Q: How does a small protein grip a surface where greasy side chains lie among charges and exposed backbone? That is the problem posed by this site on putative 2'-deoxynucleoside 5'-phosphate N-hydrolase 1.

The target sequence is: MTETKIYFAGSIRAGRGDADIYSSLISHLKSYGKVLTEHVGNITNEHGETNLTDGDIYRRDMDWLAESDVLVAEVSTPSLGVGYEIKEAERLGKKALCLYRPQEGKRLSAIISGSGIEVRNYSSLEEATGILDSFFSGFQKPVEKA

The starting binder, a helical minibinder of 64 residues, is: MSDLLRWMYALYREQRRDYRAFVRRRAARGEPPPSPSLDGFIAYYAKDPSDRFFMKLILRAMRQ

A: It has to cover nonpolar surface while finding partners for the polar groups it takes out of water. The starting design meets the target mainly through its first and third helices. Every structure and binding outcome here comes from computation, and none from measurement.

Q: How does the candidate Gln15Leu/Asp51His fare?

A: It ranks lower than the start and is dropped. In binder helix 3, Asp51 hydrogen-bonds to the target's Ser79 and the backbone of Leu80 and Gly81. Histidine trades these bonds for one to target Glu85, while Leu15 in helix 1 keeps target Leu80 but loses Pro78. A small carboxylate plausibly suits that backbone better, though either swap could be responsible.

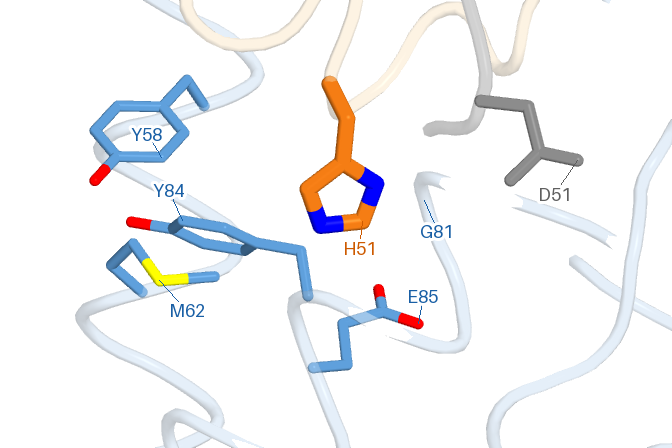
Asp51His near target Tyr58, Gly81, Tyr84 and Glu85, with the old binder overlaid on the new pose, the old side chain gray, the new one orange and target residues blue. Here and below, any dashes link polar atoms that lie close in one sampled model; the text goes by what most predictions agree on, which may be fewer bonds.

Q: What about Phe54Gln?

A: This is a better predicted binder and becomes the best design so far. Phe54, in helix 3, touches the target's Tyr58, Leu80, Gly81 and Tyr84, whereas glutamine keeps only Leu80 and Tyr84. The contacts alone don't explain the gain, though a slimmer, polar side chain may fit more easily here.

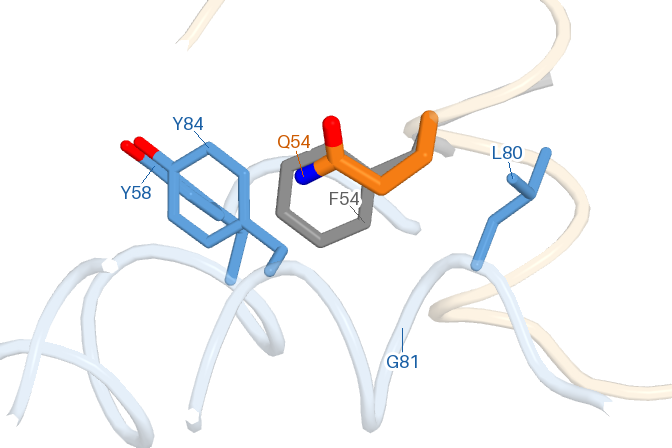
Phe54Gln beside target Tyr58, Leu80, Gly81 and Tyr84.

Q: And adding Tyr44Trp/Asp51Glu?

A: That candidate ranks lower. Binder position 44, in helix 2, only grazes target Arg13 with either ring. Glu51 keeps its charge but shifts toward target Ile12 and the Arg13 backbone, giving up aspartate's salt bridge to Arg13 and its hydrogen bonds to Ser79, Leu80 and Gly81. This suggests that length matters at 51, although the swap is not isolated.

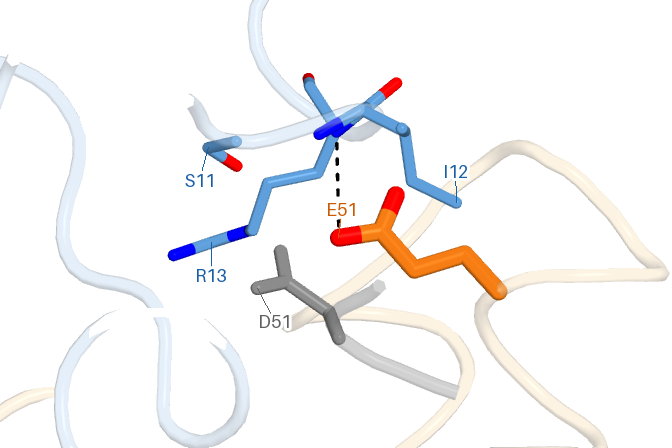
Asp51Glu near target Ser11, Ile12 and Arg13, with the old binder overlaid on the new pose.

Q: What does Ala10Pro do?

A: It makes a far poorer predicted binder. Ala10 rests against target Ile111, and with proline there the binder has no reliable placement. Proline lacks the amide hydrogen a helix needs, so it probably distorts helix 1 where it meets the target.

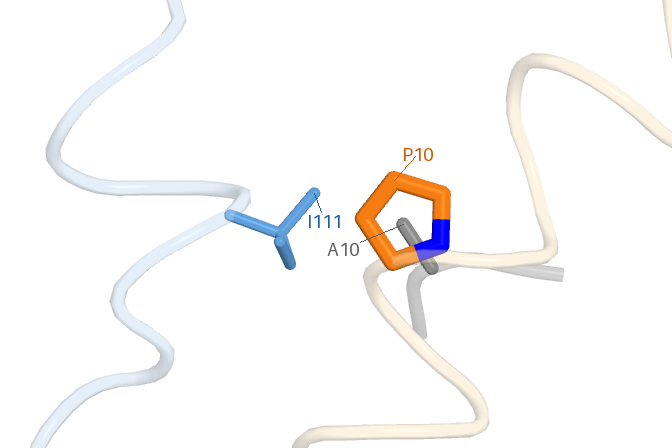
Ala10Pro overlaid on the earlier pose, beside target Ile111.

Q: How about Leu11Arg/Lys47Arg?

A: The pair ranks far lower, and its bound arrangement is uncertain. Leu11 in helix 1 normally lies against target Gly83 and Ile111, while Lys47, in a binder loop, has no lasting contact. Suspicion falls on position 11, but this candidate cannot separate the two.

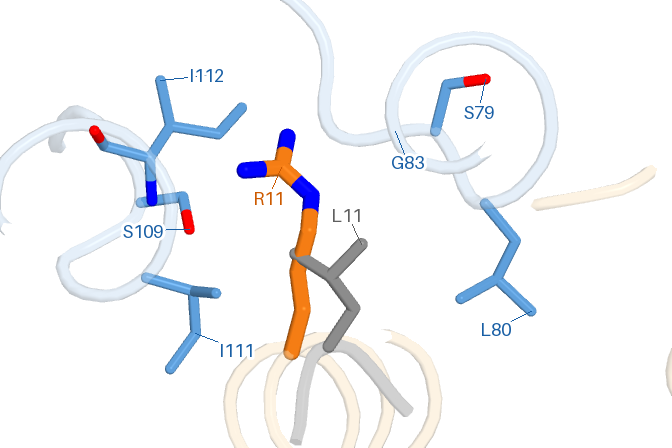
Leu11Arg overlaid on the earlier pose, among target Leu80, Gly83, Ile111 and Ile112.

Q: And Leu11Arg alone?

A: It also ranks far lower, with no dependable model of the complex, so this swap suffices for the loss. The likely reason is that a long, charged side chain is costly to bury in the nonpolar space by target Gly83 and Ile111.

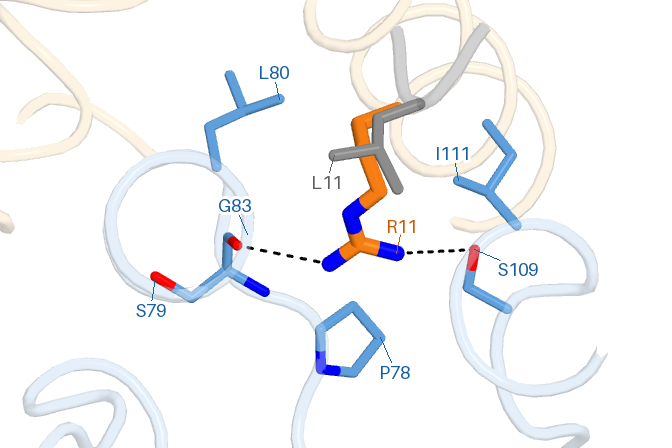
Leu11Arg with target Pro78, Ser79, Leu80, Gly83, Ser109 and Ile111.

Q: What happens with Ser37Gly?

A: The ranking is essentially unchanged, and serine stays. Neither residue makes a persistent contact with the target from this binder loop, so the interface has little to gain or lose.

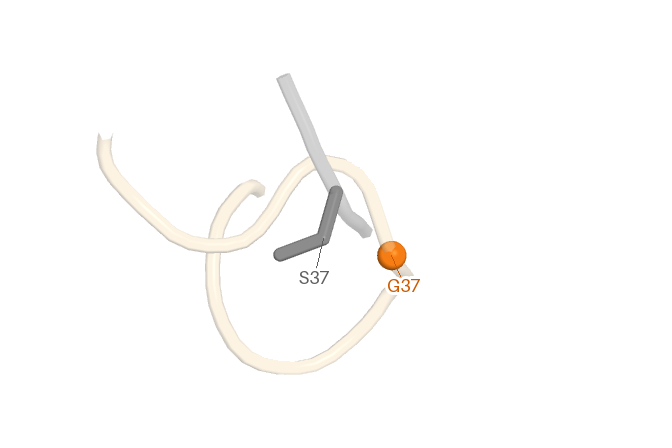
Ser37Gly, with no target residue close enough to draw.

Q: Where does Ala10Ile/Gln54His land?

A: Lower than the best design so far. Ile10 touches target Ile111, as alanine does, and His54 keeps target Tyr84 but loses Leu80. The binder's Asp48 also loses a hydrogen bond to the backbone of target Ile12. A ring may suit position 54 less well than glutamine, but the added bulk at 10 could equally be at fault.

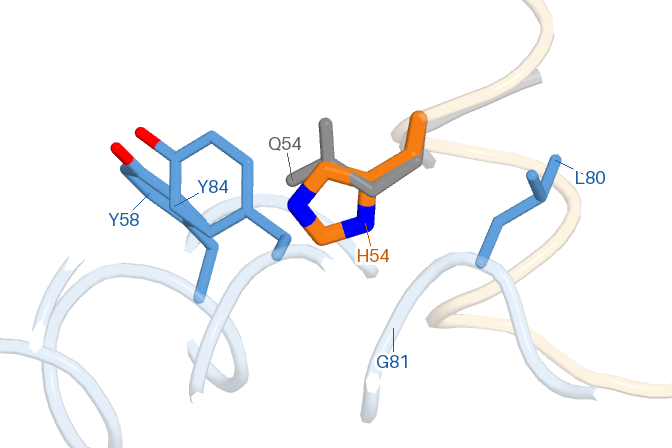
Gln54His beside target Tyr58, Leu80, Gly81 and Tyr84.

Q: What of Leu4Phe/Glu14Ala?

A: It is a far poorer predicted binder. Both swaps lie in helix 1, where Phe4 retains leucine's contacts with target Tyr84 and Lys87. Ala14 touches target Pro78 but cannot replace glutamate's salt bridge to Arg107 or its hydrogen bonds to Ser109 and the Ala110 backbone. Losing that polar network seems the likelier cause, although phenylalanine may contribute.

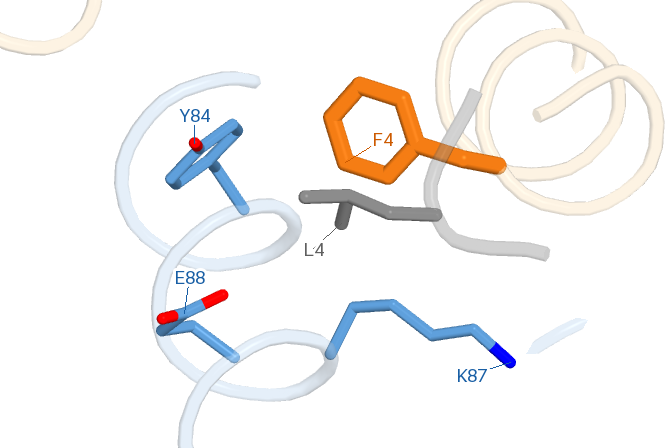
Leu4Phe next to target Tyr84, Lys87 and Glu88.

Q: How does Phe53Arg compare?

A: It ranks lower. From helix 3, the phenylalanine ring covers target Asp54, Gly55 and Tyr58. Arginine keeps only Tyr58 and forms no salt bridge with that aspartate, so the patch appears to prefer a flat aromatic face to a complementary charge.

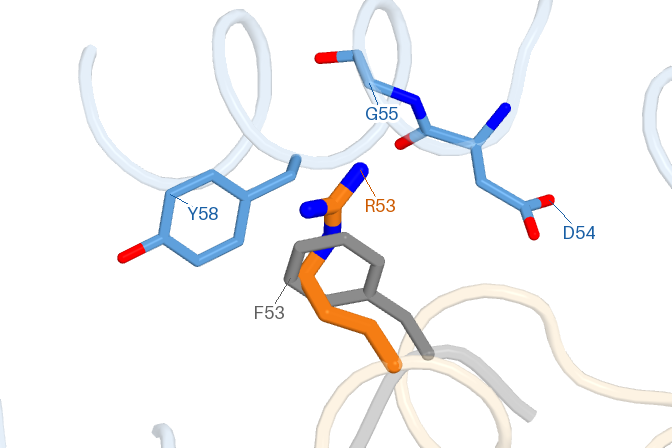
Phe53Arg with target Asp54, Gly55 and Tyr58.

Q: And Leu4Met/Tyr12Phe?

A: This candidate ranks higher, so both swaps join Gln54 in the best design so far. Met4 keeps target Tyr84 and Lys87 and also reaches Glu88, perhaps because its chain is longer and more flexible. Binder position 12, also in helix 1, only brushes target Leu80 with or without its hydroxyl. The new contact is methionine's, but neither swap is tested alone.

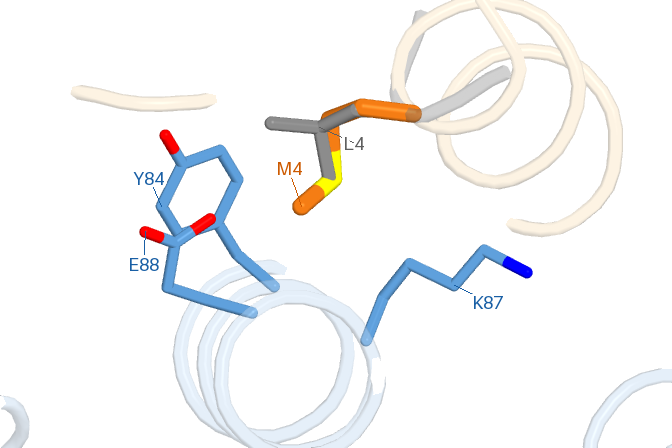
Leu4Met next to target Tyr84, Lys87 and Glu88.

Q: What comes of Trp7Met/Ser50Leu?

A: A far poorer predicted binder, which cannot be placed on the target with confidence. Trp7 in helix 1 hydrogen-bonds to the backbone of target Gly83 and nestles among Lys87, Ile111, Ile112 and Ser115. Methionine offers neither the broad ring nor its NH donor. That could explain the loss, but Ser50 in helix 3 skirts target Asp61 and Glu85, where leucine may also be unwelcome.

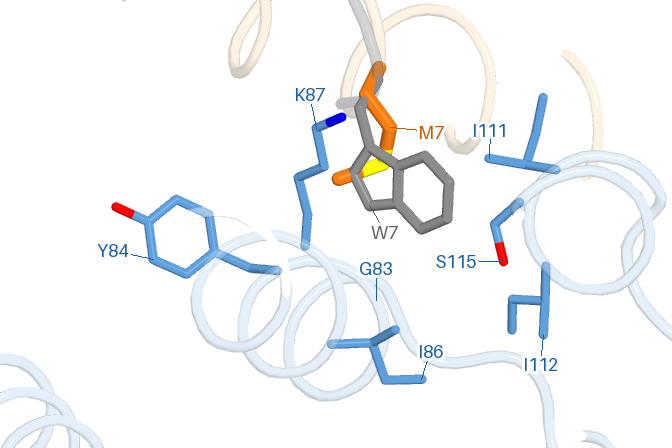
Trp7Met among target Gly83, Lys87, Ile111, Ile112 and Ser115.

Q: How does Asp18Phe/Phe53Tyr do?

A: It ranks higher, and both swaps are carried forward. Asp18 in helix 1 pairs with target Arg107 in the starting design but by now has no steady partner, whereas Phe18 lies against target Pro78 and Ser109. Tyr53 preserves the ring's contacts with target Asp54, Gly55 and Tyr58, and binder Gln15 gains a hydrogen bond to the backbone of target Ser79. Covering the proline with a ring plausibly helps, though the credit belongs to the pair.

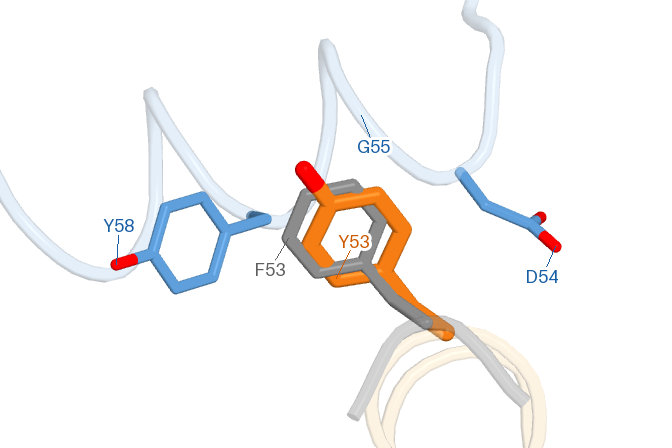
Phe53Tyr with target Asp54, Gly55 and Tyr58.

Q: What about Glu14Gln/Met55Ile?

A: That ranks far lower and yields no trustworthy bound structure. Glu14 hydrogen-bonds to target Ser109 and the backbone of Ala110 and Ile111. Backbone NH groups at the start of a helix generally welcome a negative charge, which glutamine lacks. However, branched isoleucine could also upset the contact that Met55 makes from helix 3 with target Leu80.

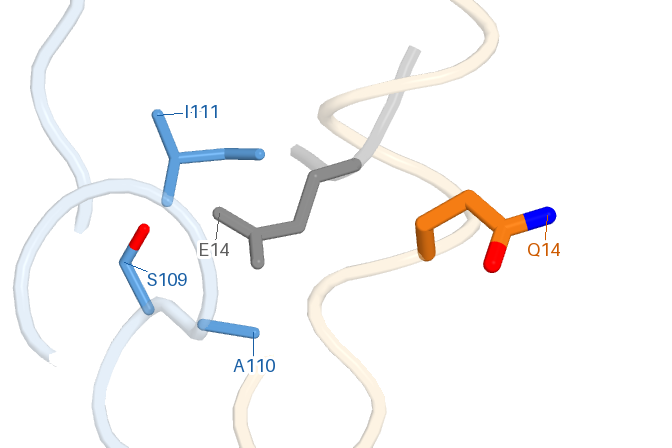
Glu14Gln overlaid on the earlier pose, by target Ser109, Ala110 and Ile111.

Q: And Asp3Glu/Leu57Arg?

A: It ranks about level with the best design so far and is not kept. Glu3 in helix 1 turns a glancing contact with target Lys87 into a salt bridge. Arg57 in helix 3 hydrogen-bonds to target Tyr58, where leucine has no regular partner. These bonds may only repay the cost of shedding water and fixing flexible side chains.

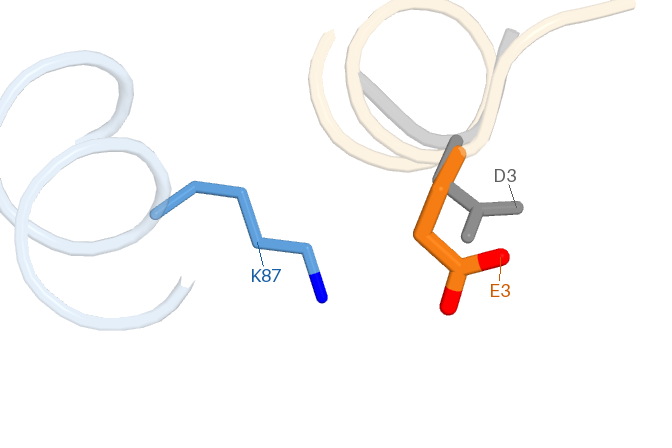
Asp3Glu beside target Lys87.

Q: What is the result of Tyr44Asp?

A: It is a far poorer predicted binder, with no well-defined position on the target. In the best design so far, Tyr44 leans on target Arg13. Aspartate offers the opposite charge to that arginine but removes the ring, which may support both the contact and the binder's own fold around helix 2.

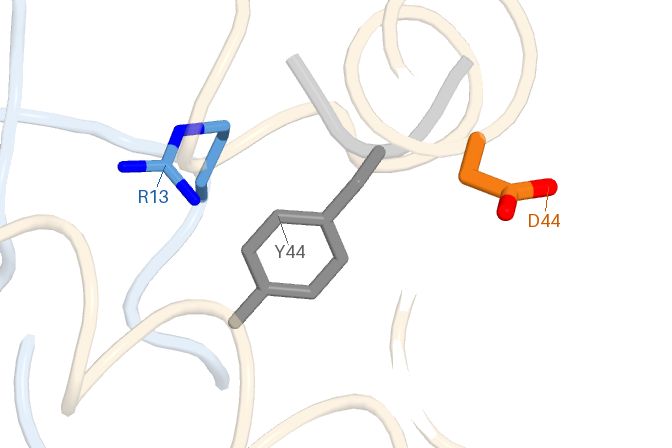
Tyr44Asp overlaid on the earlier pose, near target Arg13.

Q: Which design comes out best overall?

A: The one carrying Leu4Met/Tyr12Phe/Asp18Phe/Phe53Tyr/Phe54Gln. It ranks far higher than the start, and its interface is predicted with confidence.

Its sequence is: MSDMLRWMYALFREQRRFYRAFVRRRAARGEPPPSPSLDGFIAYYAKDPSDRYQMKLILRAMRQ

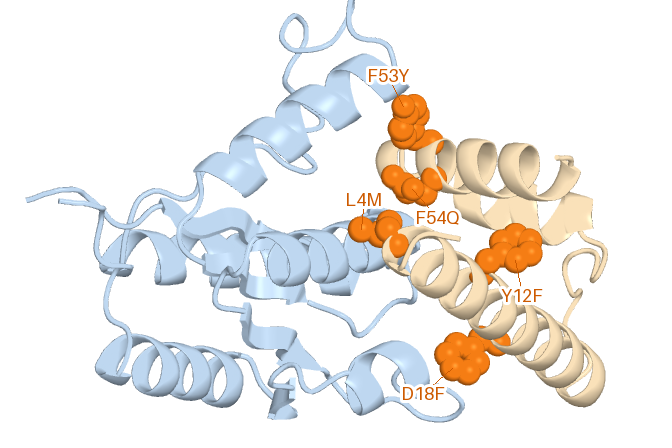
The final complex, with the target pale blue, the binder pale orange and side chains that differ from the start as orange spheres.

Q: So what does this target want from a binder?

A: Along binder helix 1, the predictions favor tryptophan at 7 and leucine at 11 against target Gly83 and Ile111, with a small, helix-friendly residue at 10. They favor carboxylates facing target backbone: the binder's Glu14 at Ala110 and Ile111, and its shorter Asp51 at Leu80 and Gly81. The evidence for 7, 14 and 51 comes from paired swaps and is therefore less direct.

Around this core, the favored binder has glutamine at 54, aromatic rings at 44 and 53 and, again from paired swaps, Met4, Phe12 and Phe18. Its Met8, Met55 and Ile58 supply nonpolar cover for target Leu80. The predictions argue against proline at 10, arginine at 11 and trading the rings at 44 or 53 for charges, and they show no clear reward for extra polar bonds from 3 and 57.